The target is the PH domain of human pleckstrin homology domain-containing family F member 2.

Target sequence: VLIGEGVLTKLCRKKPKARQFFLFNDILVYGNIVIQKKKYNKQHIIPLENVTIDSIKDEGDLRNGWLIKTPTKSFAVYAATATEKSEWMNHINKCVT

Starting minibinder: MSREPRRYRRTFEFLPLLIERAKSVLEREASRLSPSTRRKAKRYLKEMDEAERKNFEALLSHALSLILLFRRNGVSLGFRFFRAAAR

Predicted starting complex, target first:
């Protein structure tokens, strides 16, 4: 089932970009924030089977972040608030265990 | 979906429930939605039905588009999920 959704800042090669995320029981999906636009962008589907997450220390303007580690790639995401960070991490941890 | 269905089985099993719920909601809320929004919702639903079980990524893409379309128009699908307040 769908567990949650929201926009997070994803760090792409040191450039922060907004991405729309969806958390399901067994996958995490993200894509462009304007997914409804005429021009569809391919979404990235991450099976949760071998995913782990780790908190990231706040540093300058990059705050409320965590690292998503997958078998193929690891990346950082940042929430707008500490409450959102906790909410996302708690839900993701429940899905991966 | 004959390949690796185990990795997304729960999501794959959820999508038919989403389709049925969205059809019901669209019928009930039709008069409160713009003609353009109704057309988009119907198109996504048609494409989900036509995707068959062979193309999970296409099915998922249309489902997510439908979820966002209903959210932006203030229409509840009745599923409980958290929604982060993003900027």
């Amino acid at each position: 089932v769908l567990i949650g959704e929201g926009v997070l800042t994803k760090l792409c090669r040191k450039k922060p970009k907004a991405r729309q995320f969806f958390l399901f029981n067994d996958i995490l999906v993200y894509g462009n924030i304007v997914i409804q636009k005429k021009k569809y962008n391919k979404q990235h589907i991450i099976p949760l089977e071998n995913v782990t997450i780790d908190s990231i220390k706040d540093e300058g303007d990059l705050r409320n972040g965590w690292l998503i580690k997958t078998p193929t790639k690891s990346f950082a995401v940042y929430a707008a608030t500490a409450t959102e960070k906790s909410e996302w991490m708690n839900h993701i941890n429940k899905c991966v265990t | 979906m004959s390949r690796e269905p185990r990795r997304y089985r729960r999501t794959f099993e959820f999508l038919p429930l989403l389709i049925e719920r969205a059809k019901s909601v669209l019928e009930r809320e039709a008069s409160r939605l713009s003609p353009s929004t109704r057309r988009k919702a119907k198109r996504y639903l048609k494409e989900m039905d036509e995707a068959e079980r062979k193309n999970f990524e296409a099915l998922l893409s249309h489902a997510l588009s439908l979820i966002l379309l209903f959210r932006r128009n203030g229409v509840s699908l009745g599923f409980r999920f958290f929604r982060a307040a993003a900027r």

All structures and binding outcomes described here were computed, not measured.

## Variant 1

The first variant combined Tyr8Phe and Ala86Gly in the binder's terminal loops with Glu57Arg and Ser61Thr in helix 3. Tyr8 had grazed target Asp26 and Ile27, while Glu57, Ser61 and Ala86 had rested against target Ile45, Tyr40 and Val7, respectively.

Predicted affinity fell sharply, so the starting design remained the template, the best design so far. Phe8 and Arg57 added contacts, Thr61 kept Tyr40, and Gly86 nearly let go of Val7. These shifts do not readily explain the drop.

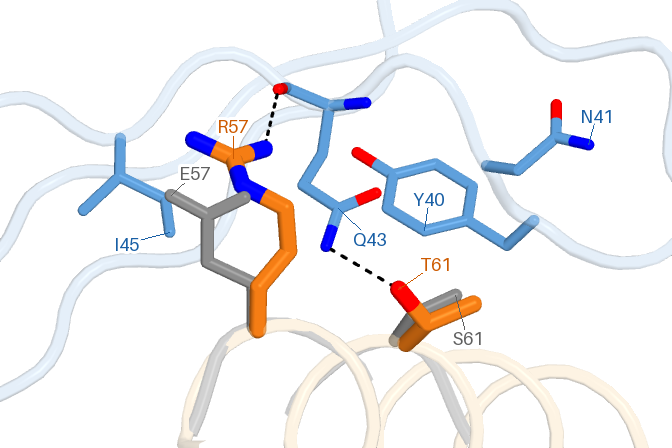
Ser61Thr and Glu57Arg near target Tyr40, Gln43 and Ile45, with old side chains gray, new ones orange and target residues blue. In every panel, a dashed line is a polar contact in that particular model; the description keeps to bonds found in a majority of the models.

## Variant 2

Leu60Glu and Arg71Tyr changed helix 3, and Phe82His and Ala85Leu the C-terminal loop. Leu60 had covered target Phe24, Val29 and Ile45, and Arg71 had formed a salt bridge with target Glu5. Phe82 had nestled against target Trp88 and His91, and Ala85's backbone had hydrogen-bonded to target Glu84.

The variant badly underperformed in silico and could not be placed reliably on the target. Pushing a charge into the hydrophobic patch under Leu60 is one plausible cause.

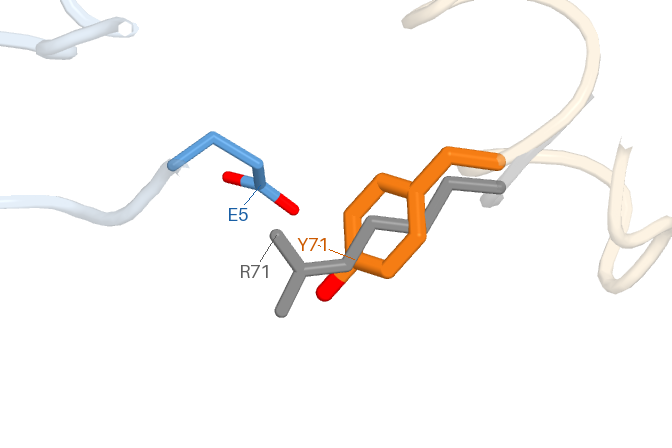
Arg71Tyr beside target Glu5, with the variant laid onto the template's pose.

## Variant 3

Arg7His in the N-terminal loop came with Ser65Arg in helix 3. Arg7 had touched target Pro47 and paired with target Glu49, whereas Ser65 had only brushed target Ile35.

Computed binding went down steeply. His7 kept Pro47 but lost the salt bridge, as expected of a shorter, mostly neutral side chain. That may have outweighed Arg65's new hydrogen bond to the backbone of target Tyr40.

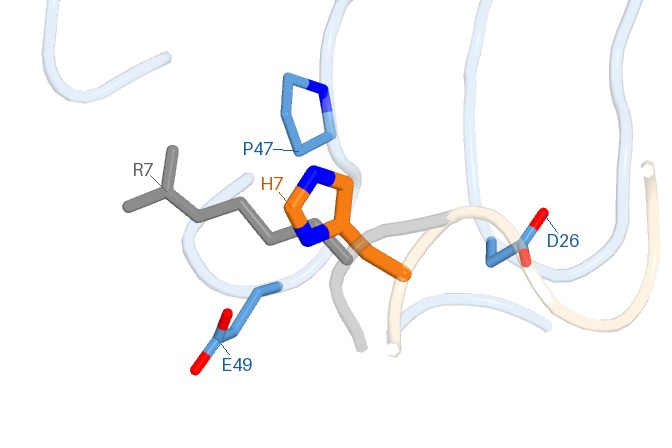
Arg7His with target Asp26, Pro47 and Glu49.

## Variant 4

Arg7Phe replaced the same loop arginine, and Arg10Tyr altered a helix 1 residue that had lain against target Asn25 and Asp26.

The modelled interaction got much weaker. Phe7 met target Ile27 and Pro47, and Tyr10 added a backbone hydrogen bond with target Val1, but the links to target Glu49 and Glu84 disappeared. Removing positive charges near acidic target residues may have been costly.

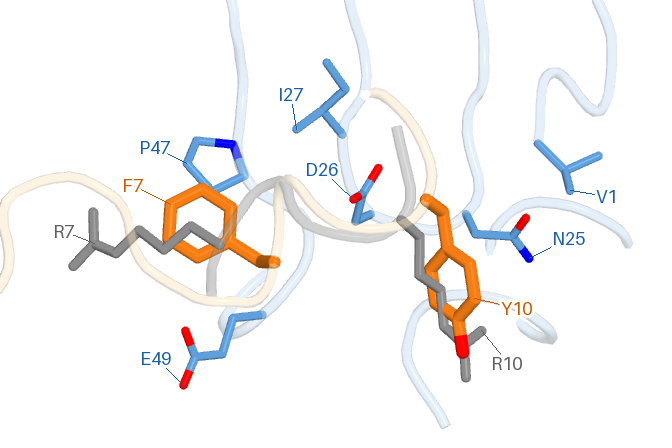
Arg10Tyr and Arg7Phe among target Val1, Asn25, Asp26, Ile27, Pro47 and Glu49.

## Variant 5

Next came Arg9Tyr in helix 1, with Arg80Pro and Phe82Val in the C-terminal loop. Arg9's backbone had bonded to target Asp26, and Arg80 had skimmed target Leu2. Besides packing its ring, Phe82 had paired its backbone with target Ile3 and Glu5.

Predicted affinity fell far below the template's, and no dependable binding mode emerged. Valine may have been too small to replace the ring, or proline may have distorted the loop.

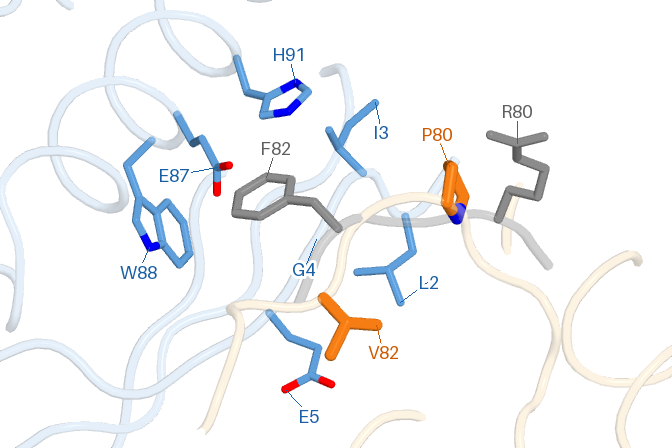
Phe82Val and Arg80Pro near target Leu2, Ile3, Glu5, Trp88 and His91.

## Variant 6

This variant carried Arg10Trp, Glu57Asn, Phe81Ile and Phe82Tyr. Arg10 had touched target Asn25 and Asp26, and Glu57 target Ile45. In the loop, Phe81 had lain along target Leu2 through Glu5, next to Phe82's site at target Trp88.

It underperformed the template in silico. Ile81 covered less of the target, and Tyr82 lost target Ile3, Glu87 and His91. Asn57's backbone bonded to target Gln43, but Trp10 and neighboring binder Thr11 lost their packing. The interface seems to have loosened in several places at once.

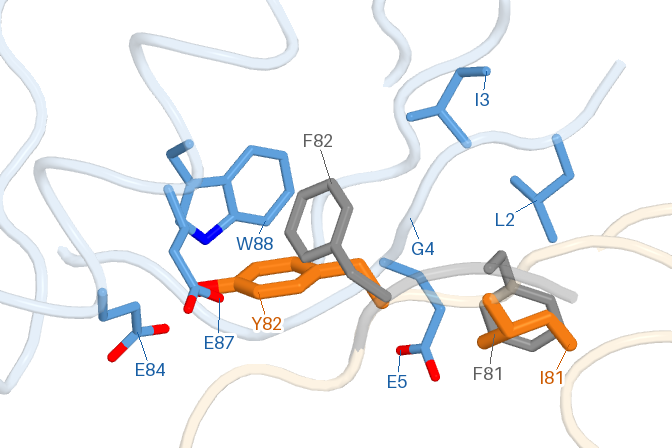
Phe82Tyr and Phe81Ile with target Leu2 through Glu5, Glu87 and Trp88.

## Variant 7

Phe14Lys in helix 1 was paired with Leu69Phe in helix 3. Phe14 had sat against target Val1, Leu2 and Phe24, while Leu69 had made no lasting contact.

Computed binding went down a long way, and the binder's placement became uncertain. The likelier culprit was Lys14, which offered a charge to a hydrophobic surface, although the replacements were not tested separately.

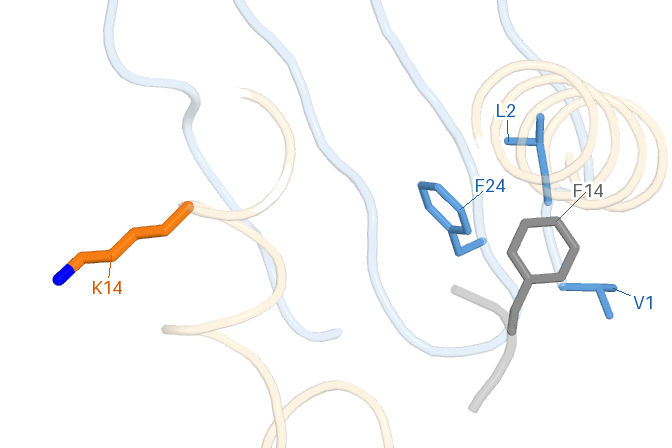
Phe14Lys beside target Val1, Leu2 and Phe24, with the variant superimposed on the template's pose.

## Variant 8

Tyr8Asn, Arg72Trp and Phe82Leu came together. Tyr8 had lain at the interface's edge, and Arg72, in helix 3, had just reached target Gln36. Only Phe82 had been closely engaged, between the target's first strand and its helix.

The modelled interaction became far weaker, with no convincing bound arrangement. Leucine is hydrophobic but lacks a broad, flat ring, so shape may matter at position 82.

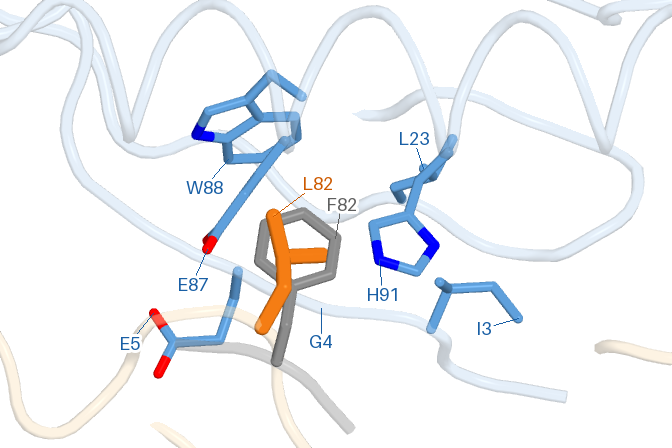
Phe82Leu among target Ile3, Gly4, Glu5, Glu87, Trp88 and His91.

## Variant 9

Phe12Tyr and Phe81Tyr each added a hydroxyl to a ring. Phe12, in helix 1, had no regular target partner, whereas Phe81 had lined target Leu2 through Glu5.

Predicted affinity rose, and this variant became the template. Tyr81 kept the same partners and Tyr12 stayed off the interface. Elsewhere, binder Tyr44, Phe56 and Leu68 picked up target Lys39, Ile45 and Val34, respectively. A subtle repositioning may have helped, but neither hydroxyl made a contact that explains the gain.

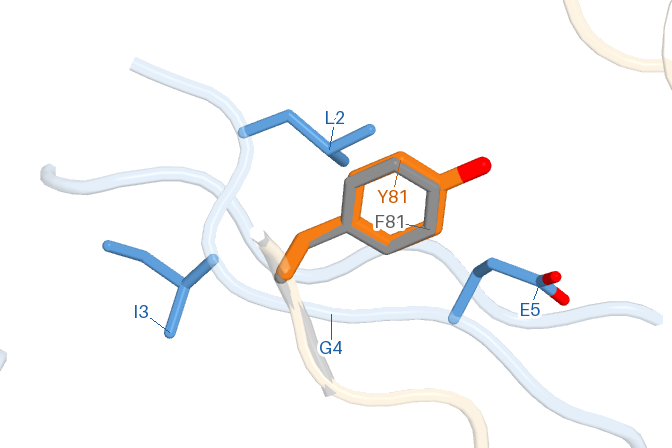
Phe81Tyr along target Leu2, Ile3, Gly4 and Glu5.

## Variant 10

The new template received Arg9Lys, Leu64Trp, Arg71Leu and Phe82Met. In helix 3, Leu64 had touched target Phe22, Phe24 and Tyr40, and Arg71 had bonded to target Glu5 and Gln20. Arg9 and Phe82 had held their places at target Asp26 and Trp88.

This combination underperformed heavily in silico. Lys9 and Met82 preserved the backbone hydrogen bonds, but Leu71 gave up the salt bridge, and Trp64 left Phe24 and Tyr40 for other target residues. The lost charge pair, the extra bulk and the missing ring at position 82 could each have contributed.

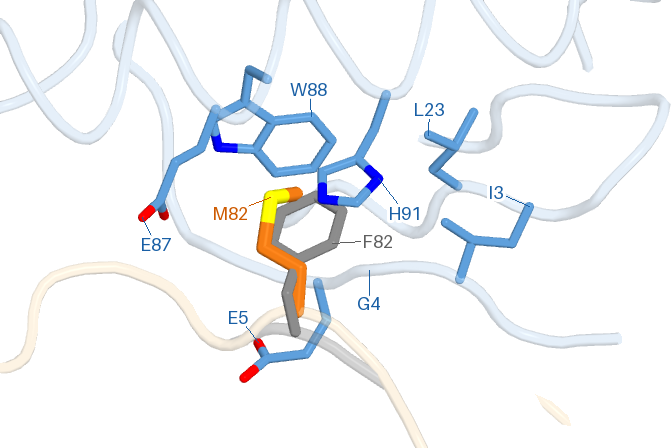
Phe82Met with target Ile3, Gly4, Glu5, Glu87, Trp88 and His91.

## Variant 11

Tyr8Phe returned alongside Arg10Ser and Phe82Trp. Tyr8 and Arg10 had flanked target Asp26, and Phe82's ring had met target Glu87, Trp88 and His91.

Computed binding was essentially unchanged, and the template stayed. Trp82 preserved the backbone pairing and hydrogen-bonded to Glu87, Ser10 bonded to target Val1 and Asn25, and Phe8 reached target Ile27 and Pro47. Some packing by binder Phe14 and Tyr81 was lost, perhaps offsetting those gains. The site apparently had room for a larger ring at position 82.

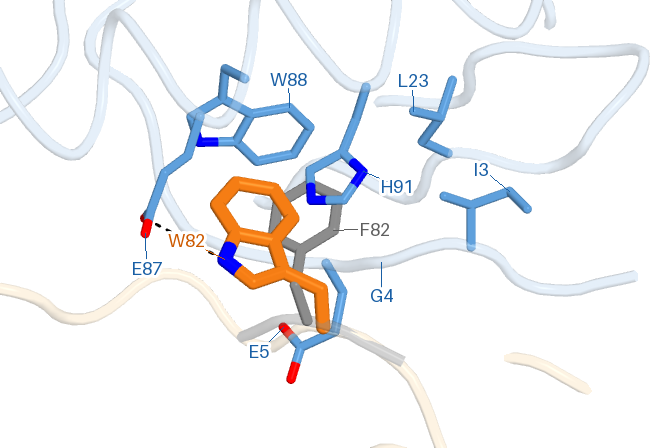
Phe82Trp beside target Ile3, Glu5, Glu87, Trp88 and His91.

## Variant 12

Arg9Ala, Ser36Ala and Arg72Lys changed one residue in each helix. Arg9 had bonded to target Asp26 through its backbone, Ser36 had no stable partner, and Arg72 had grazed target Val34 and Lys38.

The modelled interaction got weaker. Ala9 kept the backbone bond and Lys72 made no persistent contact, so the interface changed too little to offer a clear explanation.

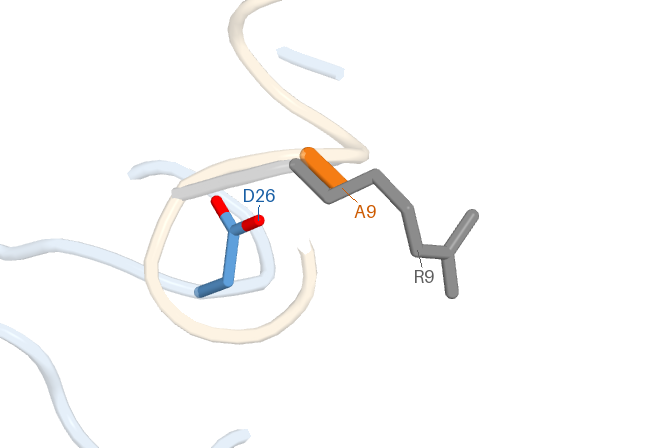
Arg9Ala next to target Asp26.

## Variant 13

Arg72Lys appeared again, now with Phe56Met and Ala85Gly. Phe56, in helix 3, had leaned on target Ile27 and Ile45, Arg72 had been peripheral, and Ala85's backbone had bonded to target Glu84.

Predicted affinity held about level, leaving the template in place. Gly85 kept its bond, which needs no side chain, and Met56 scarcely reached Ile45. New contacts, including a salt bridge from binder Glu47 to target Lys39, may have compensated for the lost packing.

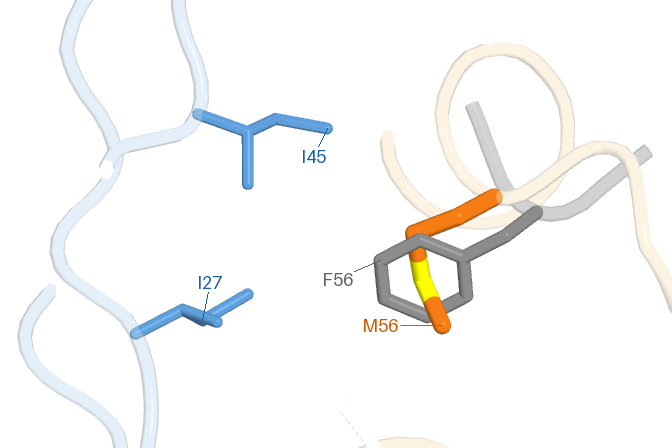
Phe56Met with target Ile27 and Ile45.

## Variant 14

Lys40Gln in helix 2 joined Ser61Met, Ser65Asn and Phe82Trp. Lys40 had lightly touched target Lys37, both serines had hydrogen-bonded to the backbone of target Tyr40, and Phe82 had occupied the site at target Trp88.

The variant outperformed the template in silico and took its place. Met61 and Asn65 both pressed against Tyr40, with Asn65 retaining the hydrogen bond. Trp82 kept the backbone pairing, and binder Arg72 engaged target Lys38. Since Phe82Trp had brought no net gain in variant 11, better packing around Tyr40 is a plausible explanation, though it was not isolated.

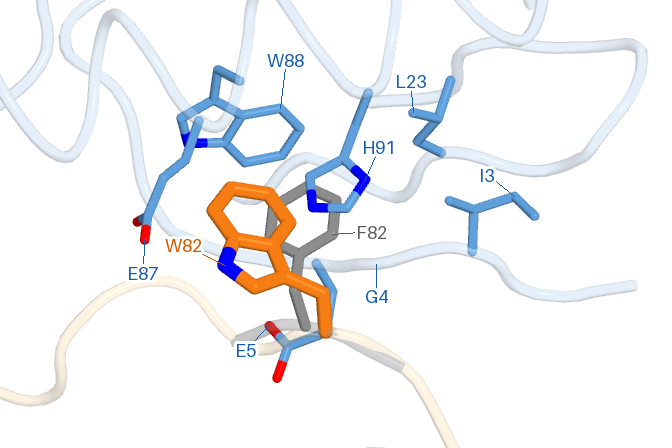
Phe82Trp among target Ile3, Gly4, Glu5, Glu87, Trp88 and His91.

## Variant 15

Ile19His, Glu57Ser and Ala85Gly were made on that template. There, neither Ile19 in helix 1 nor Ala85 had a consistent target contact, while Glu57 had touched target Ile45 and bonded through its backbone to target Gln43.

Computed binding went up, and all three replacements were carried forward. Ser57 added a side-chain hydrogen bond to Gln43, and Gly85 restored the backbone bond to target Glu84. A short polar side chain and a more flexible loop may both have improved the fit.

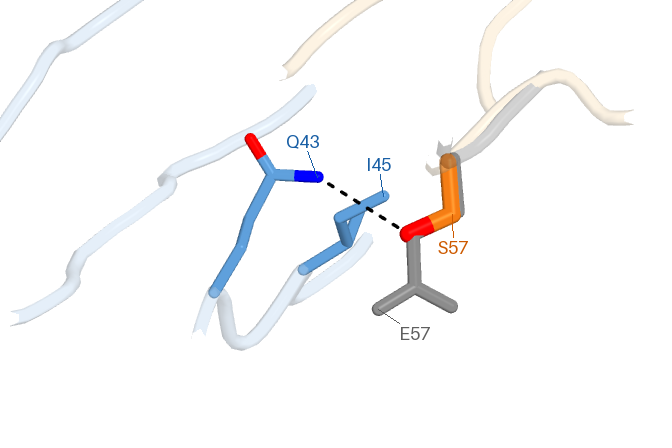
Glu57Ser beside target Gln43 and Ile45.

## Variant 16

Met61Gly, Leu64Asp and Leu68Phe all lay on one face of helix 3. Each old residue had touched target Tyr40, and both leucines had also met target Phe22.

Predicted affinity fell drastically. Gly61 hardly reached the target, Asp64 kept only Phe22, and Phe68 moved to target Gln20, Ile33 and Val34. Binder Ser57 and Asn65 lost their hydrogen bonds too. Stripping hydrophobic cover from aromatic residues and placing a charge there probably hurt, and glycine may have destabilized the helix.

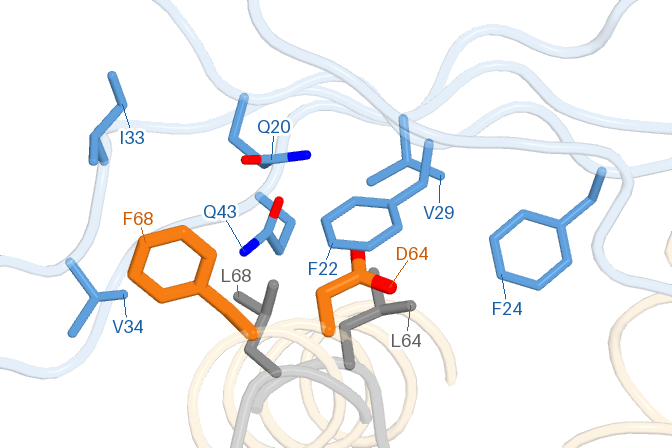
Leu64Asp and Leu68Phe near target Gln20, Phe22, Phe24, Ile33 and Val34.

## Variant 17

Leu60Tyr was combined with Arg83Asn in the C-terminal loop. Leu60 had fitted among target Phe24, Val29, Gln43 and Ile45, and Arg83 had formed a salt bridge with target Glu5.

The modelled interaction was much weaker than the template's. Tyr60 traded Val29 and Gln43 for target Ile27, Asn83 lost the salt bridge, and binder Arg9 and Arg10 lost their backbone bonds to target Asp26. The larger ring may have nudged helix 1 out of place.

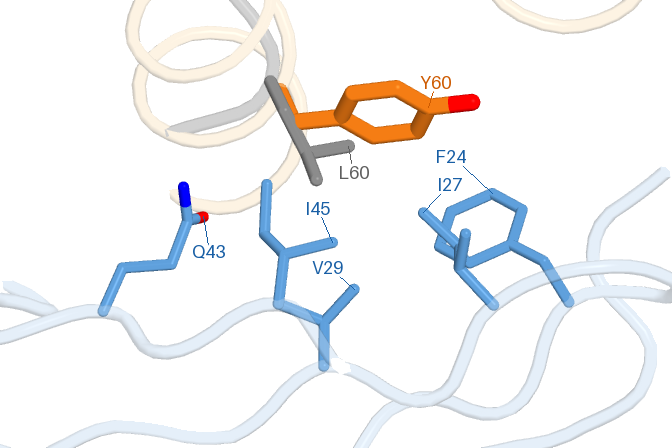
Leu60Tyr among target Phe24, Ile27, Val29, Gln43 and Ile45.

## What the predictions favor

The best design was variant 15, whose predicted affinity was far above the starting design's. It carried Phe12Tyr, Ile19His, Lys40Gln, Glu57Ser, Ser61Met, Ser65Asn, Phe81Tyr, Phe82Trp and Ala85Gly.

Final sequence: MSREPRRYRRTYEFLPLLHERAKSVLEREASRLSPSTRRQAKRYLKEMDEAERKNFSALLMHALNLILLFRRNGVSLGFRYWRAGAR

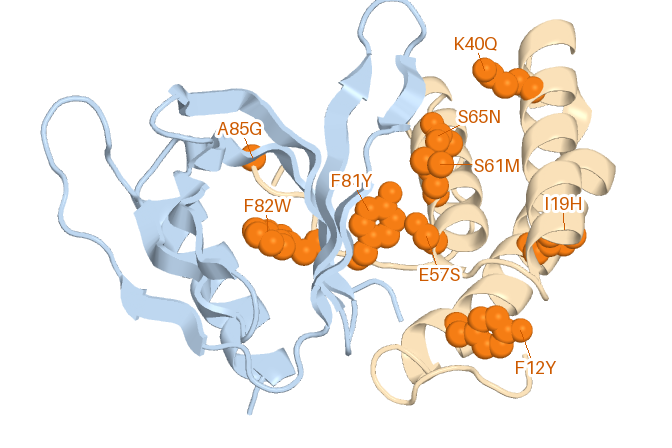
The final complex, with the target pale blue, the binder pale orange and side chains that differ from the start as orange spheres.

Every variant changed several residues, so preferences at single positions are inferences. The predictions favor a hydrophobic face on helix 3, with leucines at binder positions 60, 64 and 68 and methionine at 61 covering target Phe22, Phe24, Val29, Tyr40 and Ile45. Binder Phe14 extends that surface. At its rim, small polar residues such as Ser57 and Asn65 can hydrogen-bond to target Gln43 and the backbone of target Tyr40.

In the C-terminal loop, the predictions favor an aromatic residue at 81 and phenylalanine or tryptophan at 82, whose ring meets target Trp88 and His91 while its backbone pairs with target Ile3 and Glu5. Glycine suffices at 85. Arginines at 71 and 83 suit target Glu5, and the start of helix 1 is best left bonded to target Asp26. Binder Arg7 also looks worth keeping, although its salt bridge was absent from the final model.

The predictions argue against charges at binder positions 14, 60 and 64, bulky rings at 60 and 64, smaller or nonaromatic side chains at 82, and giving up the salt bridges to target Glu5.